The target is a nucleotidyltransferase domain-containing protein from Cytophagales.

Target sequence: METTYQPKALSPDQLQALSQEVKQALTELYGERLAQVVLYGSYARGDFRAESDIDYMVILNDTEVKSANEIRYMIDAVYDLSEKHTTLISVKPTSLKKYLQSDLFLYQDVRREGKVV

Starting antibody Fv, numbered sequentially along each chain: VH: EVQLVQSGAEVKKPGASVKVSCKASGYTVLFADIHWVRQAPGQGLEWIGGIDLFKLKPKYRQKFQGRVTMTADTSTSTVYMELSSLRSEDTAVYYCARTKFSGLLPIITIKDIVWGQGTLVTVSS VL: DVQVTQSPSSLSASVGDRVTITCRSSQSALDEFEIIRLSWYLHKPGKAPQLLIYEADFRKSGVPDRFSGSGSGTDFTLTISSLQPEDFATYYCMQIRDGRLTFGQGTKVEIK

All structures, gains, losses and ties described here are computed rather than measured.

Round 1 makes two heavy-chain substitutions, R to E at position 98 and F to L at position 101. The thing to know about this pair is that it leaves predicted binding about the same. Position 98 loses its hydrogen bond to target Y79, and the smaller leucine keeps target L88 but releases I75, V78 and Y79. New salt bridges elsewhere may compensate. The starting design remains the current lead.

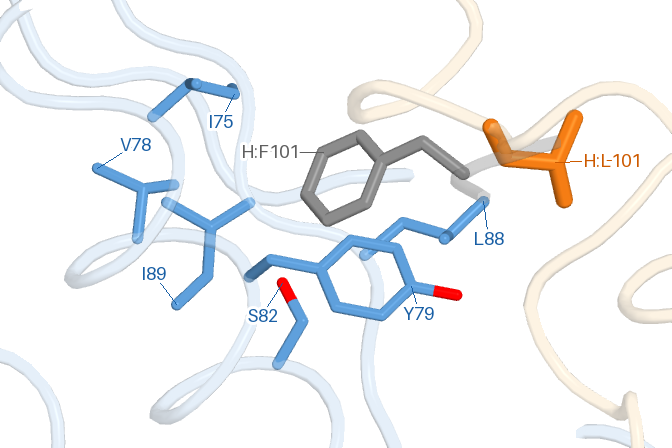
Heavy-chain F to L at position 101, with the old side chain gray, the new one orange, and target residues including I75, Y79 and L88 blue. Here and below, any dashes link polar atoms that lie close in one sampled model; the description keeps to bonds found in a majority of the models.

Round 2 changes heavy-chain L to K at position 30 and F to W at position 31. Once both are in the sequence, predicted affinity is far lower. The original leucine rests against target Y5, and the phenylalanine against Y79, S82, E83, T86 and T87. The variant cannot be placed reliably on the target, so contacts cannot show whether charge or bulk is responsible.

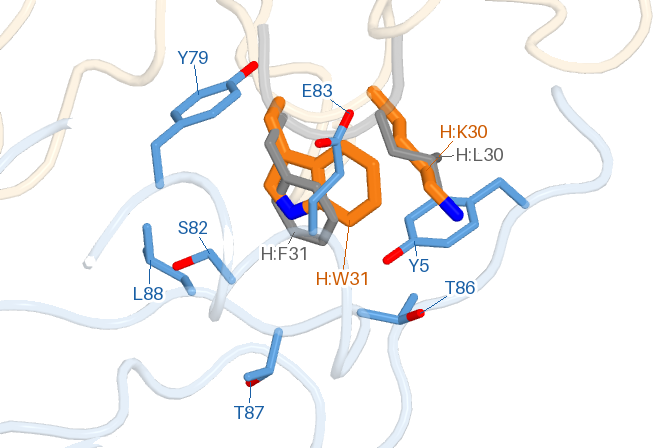
Heavy-chain L to K at position 30 and F to W at position 31, with target Y5, Y79 and E83.

In round 3, heavy-chain F to L at position 31, together with D to L at position 112, disfavors modelled binding. A likely repulsion between heavy-chain D112 and target D76 disappears, but the binder shifts. Target Y79 loses its hydrogen bonds to heavy-chain positions 31 and 98 and its packing with K100, which may outweigh that relief.

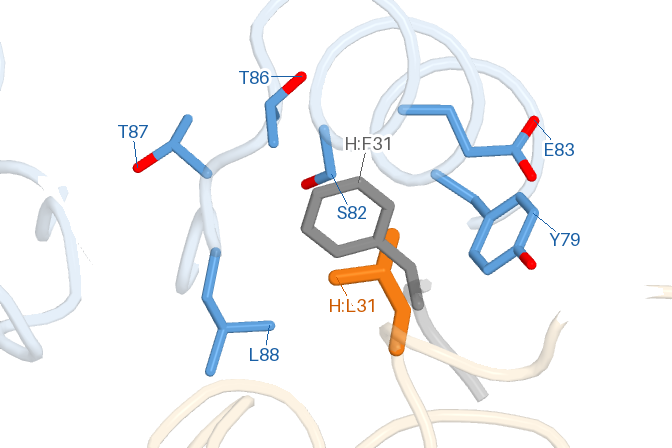
Heavy-chain F to L at position 31, with target Y79, S82 and E83.

With round 4's heavy-chain substitutions, L to F at position 30 and F to R at position 54, the binder is expected to bind less avidly. Position 30 still meets target Y5. The arginine forms a salt bridge with target D53 but gives up packing against E51 and T87 and a backbone hydrogen bond to Y5, apparently a poor exchange.

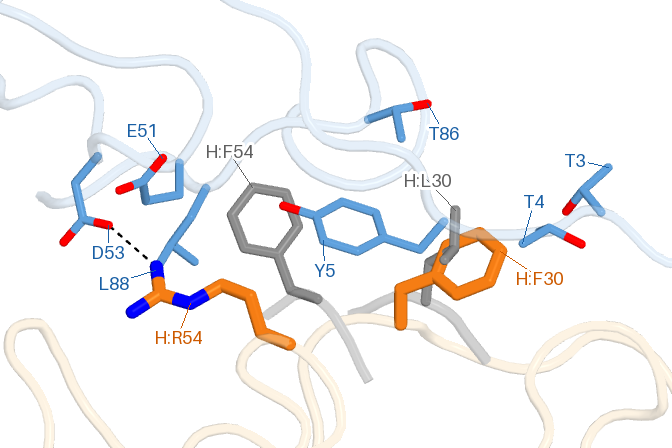
Heavy-chain L to F at position 30 and F to R at position 54, with target Y5, E51 and D53.

Round 5 pairs heavy-chain F to L at position 31 with light-chain I to F at position 35. The point to note is that the predicted interaction strengthens, making this the current lead. The new ring reaches target R72 as well as A68 and I71, and in the shifted pose light-chain F33 and E34 hydrogen-bond to the backbone of target A68 and S67, respectively. Heavy-chain L31 again lacks the bond to target Y79, so the light-chain change is the likelier contributor, although it is never tested alone.

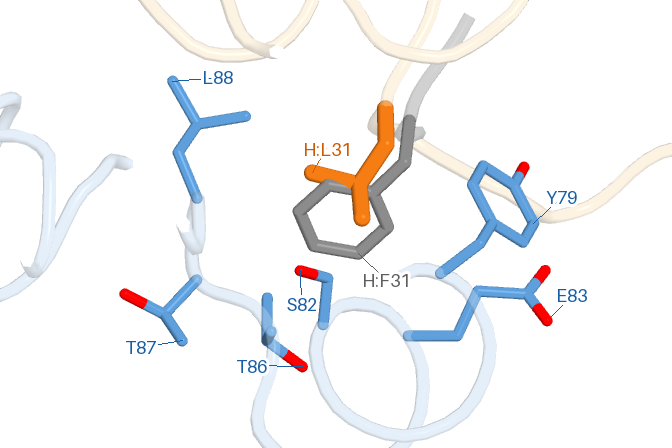
Heavy-chain F to L at position 31, with target Y79, E83 and L88.

Round 6 changes heavy-chain F to Y at positions 54 and 101. Once these tyrosines are present, computed affinity is lower. Y101 gains contact with target L88, but Y54 loses target E51, T87 and the backbone bond to Y5. Light-chain F33 also loses its hold on target A68, I71 and K92, suggesting that the added hydroxyls unsettle the whole pose.

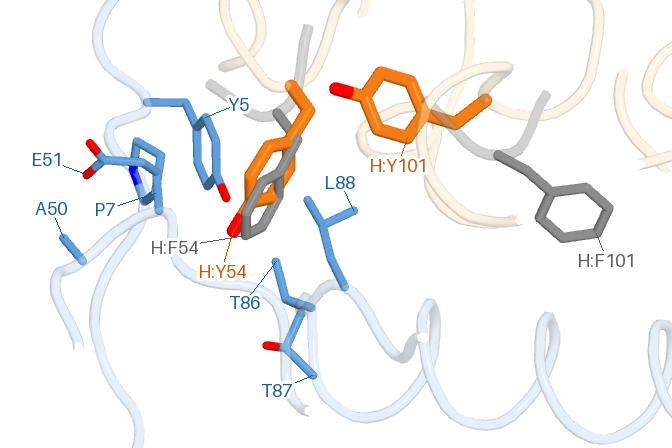
Heavy-chain F to Y at positions 54 and 101, with target Y5, P7 and L88.

In round 7, light-chain E to N at position 32 and E to R at position 34 strongly disfavor predicted binding. Position 32 loses only a glancing contact with target K92, whereas position 34 loses its hydrogen bond to the backbone of target S67. Arginine's side chain cannot accept a hydrogen bond as glutamate's can, which may matter here. The binder shifts, and heavy-chain F54 loses its bond to target Y5.

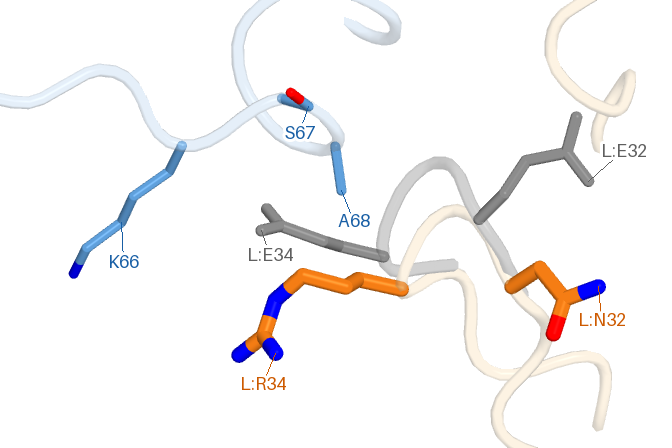
Light-chain E to N at position 32 and E to R at position 34, with target K66, S67 and A68.

With heavy-chain F to Y at position 54 and S to F at position 102, the round 8 binder is predicted to hold less tightly. F102 finds new hydrophobic contacts on target I75, V78 and V91, but Y54 suffers the same losses as in round 6. The repetition suggests that tyrosine fits poorly at position 54.

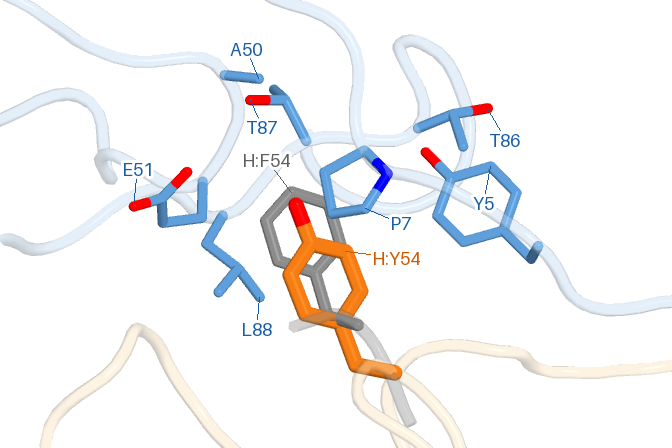
Heavy-chain F to Y at position 54, with target Y5, P7 and E51.

Round 9 introduces heavy-chain L to F at position 30 and K to Y at position 55. The essential result is a weaker modelled interaction. F30 adds target T86 to its contact with Y5. Y55 still lies against target E51 but offers that acid no positive charge. The pose moves, breaking the backbone bonds to target Y5 and A68, a plausible source of the decline.

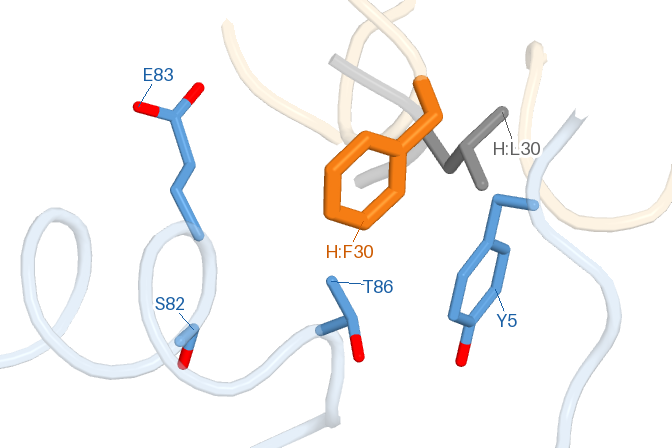
Heavy-chain L to F at position 30, with target Y5 and T86.

Round 10 changes heavy-chain F to M at position 54 and S to G at position 102. Once they are in place, expected affinity is essentially unchanged, and the current lead stays. Flexible, nonpolar methionine lies against target T86 and T87 and preserves the backbone bond to Y5, which may explain why it is tolerated. Position 102 makes no lasting contact before or after.

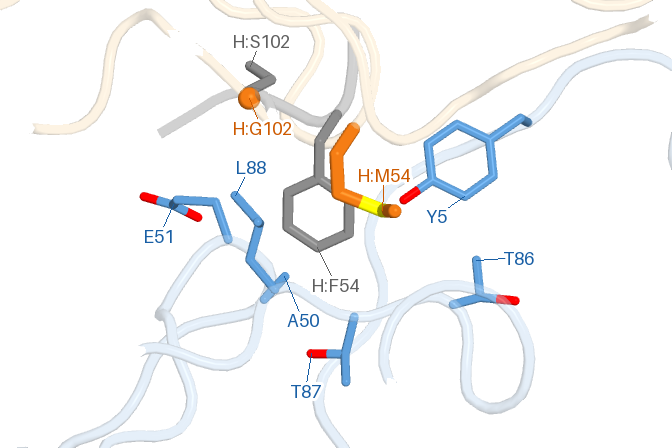
Heavy-chain F to M at position 54 and S to G at position 102, with target Y5, T86 and T87.

In round 11, heavy-chain L to F at position 30 and I to P at position 108 favor computed binding, and both enter the current lead. F30 again spans target Y5 and T86, but now the pose holds and heavy-chain T74 gains a hydrogen bond to the Y5 backbone. Neither residue at position 108 steadily touches the target, though proline may stiffen the loop. Comparison with rounds 4 and 9 suggests that F30's fortunes depend on its companions.

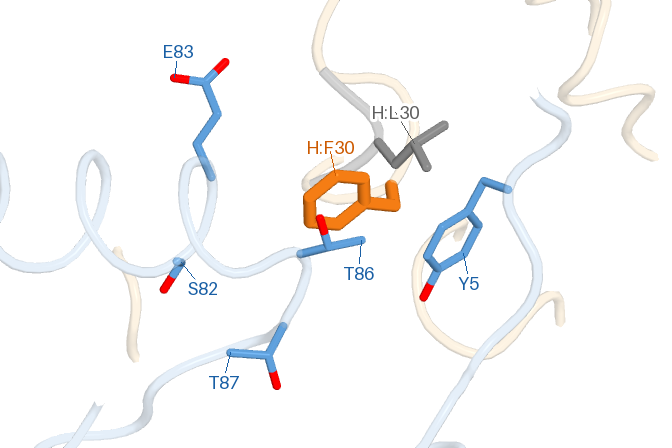
Heavy-chain L to F at position 30, with target Y5, E83 and T86.

With round 12's heavy-chain F to A at position 30 and G to R at position 103, the binder is expected to bind far less avidly. Alanine keeps target Y5 but no longer reaches T86. Arginine loses the backbone-to-backbone hydrogen bond that glycine makes with target S90, perhaps because that close approach leaves no room for a side chain. The backbone bonds to target Y5 and A68 also break.

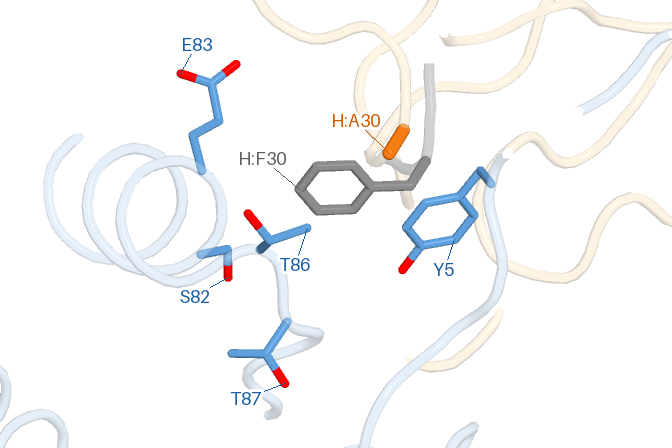
Heavy-chain F to A at position 30, with target Y5 and T86.

Round 13 combines heavy-chain L to F at position 56 with light-chain F to Y at position 58. The thing to know is that the predicted interaction weakens greatly. Heavy-chain F56 trades faint contacts with target Q6 and P7 for packing against Y5, and light-chain Y58 adds a hydrogen bond to target R72. Light-chain F33 slips off target I71, but the contacts do not explain so large a fall.

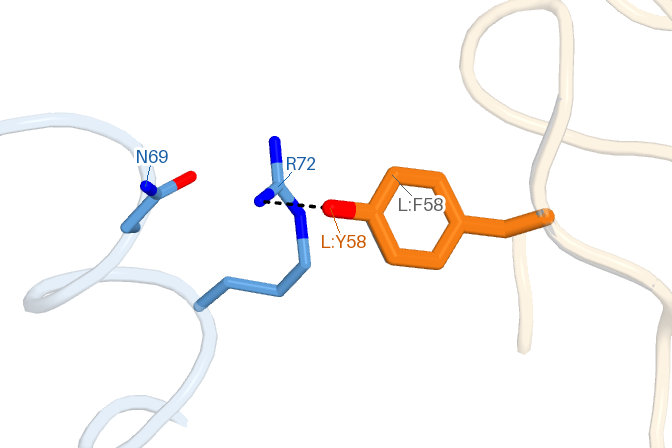
Light-chain F to Y at position 58, with target N69 and R72 and the old binder overlaid on the new pose.

Round 14 changes heavy-chain F to M at position 101 and light-chain F to S at position 33. Once both are made, modelled affinity drops. Methionine exchanges target L88 for I75 and Y79. The small serine only grazes the target, losing the ring's packing against I71 and K92 and the backbone bond to A68, probably the costlier change.

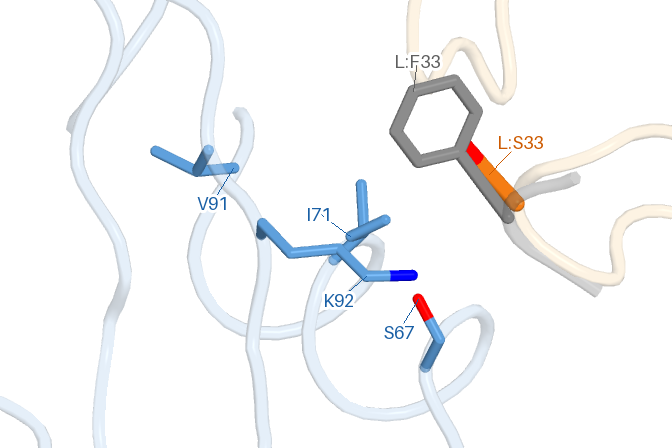
Light-chain F to S at position 33, with target S67, I71 and K92.

In round 15, heavy-chain L to V at position 31 and G to F at position 103 work against predicted binding. The shorter valine gains a backbone bond to target Y79 but stops packing against Y79 and E83. Position 103 loses its bond to target S90, as in round 12, reinforcing the inference that glycine suits this site. Light-chain F33 also releases target A68 and I71.

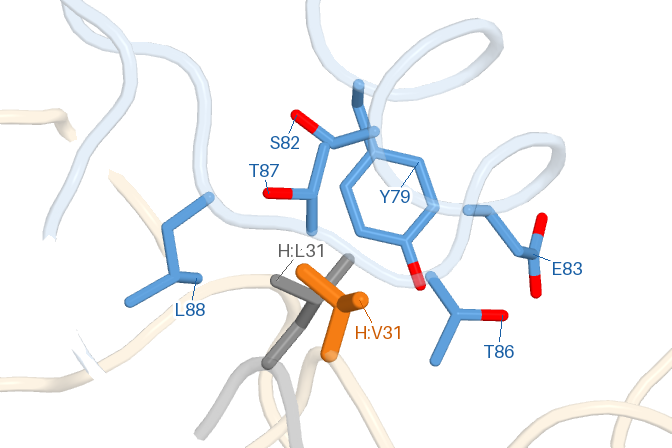
Heavy-chain L to V at position 31, with target Y79, S82 and E83.

With heavy-chain K to R at position 55 and S to G at position 102, the round 16 binder is predicted to bind more avidly and becomes the current lead. Arginine keeps a positive charge against target E51 and adds a hydrogen bond to its backbone. Glycine gives up serine's contact with target I75, while heavy-chain I107 settles against target I71, possibly through added loop freedom. Either substitution could supply the gain.

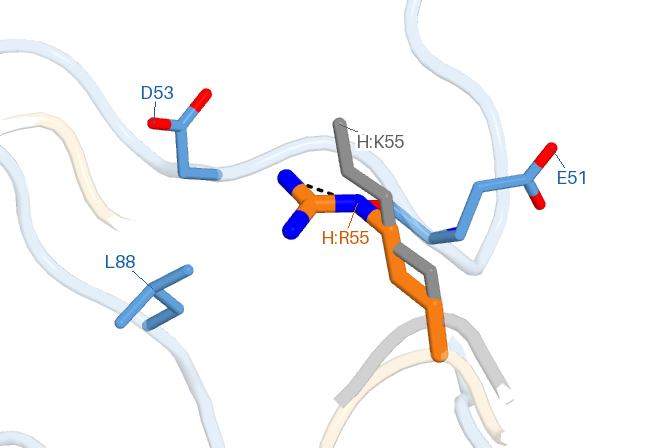
Heavy-chain K to R at position 55, with target E51, D53 and L88.

The best design overall carries the substitutions of rounds 5, 11 and 16. Its interface is confidently modelled, and its predicted binding is far better than that of the starting design.

Final sequence: VH: EVQLVQSGAEVKKPGASVKVSCKASGYTVFLADIHWVRQAPGQGLEWIGGIDLFRLKPKYRQKFQGRVTMTADTSTSTVYMELSSLRSEDTAVYYCARTKFGGLLPIPTIKDIVWGQGTLVTVSS VL: DVQVTQSPSSLSASVGDRVTITCRSSQSALDEFEFIRLSWYLHKPGKAPQLLIYEADFRKSGVPDRFSGSGSGTDFTLTISSLQPEDFATYYCMQIRDGRLTFGQGTKVEIK

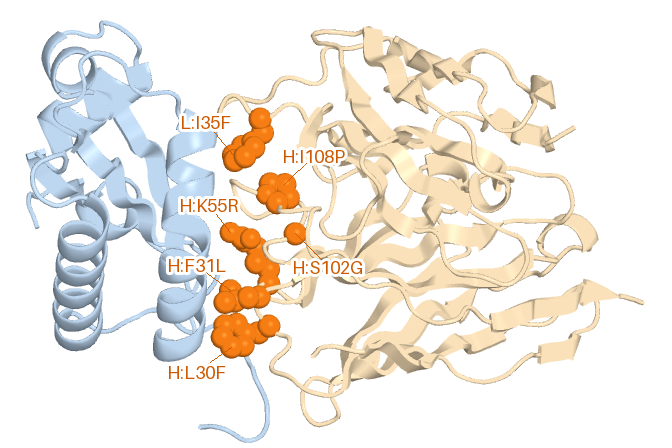
The whole final complex, with the target pale blue, the binder pale orange and side chains that differ from the start as orange spheres.

The predictions favor nonpolar packing secured by backbone hydrogen bonds, although paired substitutions make each preference an inference. Around target Y5, E51 and T86 to L88, they favor heavy-chain F30, phenylalanine or perhaps methionine at position 54, and positively charged R55. Along the target helix bearing Y79, heavy-chain L31, K100 and F101 supply packing and R98 a hydrogen bond, though positions 98 and 101 tolerate some change. Glycine suits heavy-chain positions 102 and 103, and proline position 108. Around target S67 to R72, the preferred light chain offers phenylalanines at positions 33, 35 and 58, a hydrogen-bonding glutamate at 34, and E55 to pair with target R72.

The predictions disfavor designs with tyrosine or arginine at heavy-chain position 54, bulk at heavy-chain position 103, serine at light-chain position 33, or reversed charge at light-chain position 34. Heavy-chain K30 with W31, and heavy-chain F56 with light-chain Y58, are also combinations to avoid. Above all, they favor keeping the backbone bonds to target Y5 and A68, since every variant that loses either fares worse, whatever contacts it gains.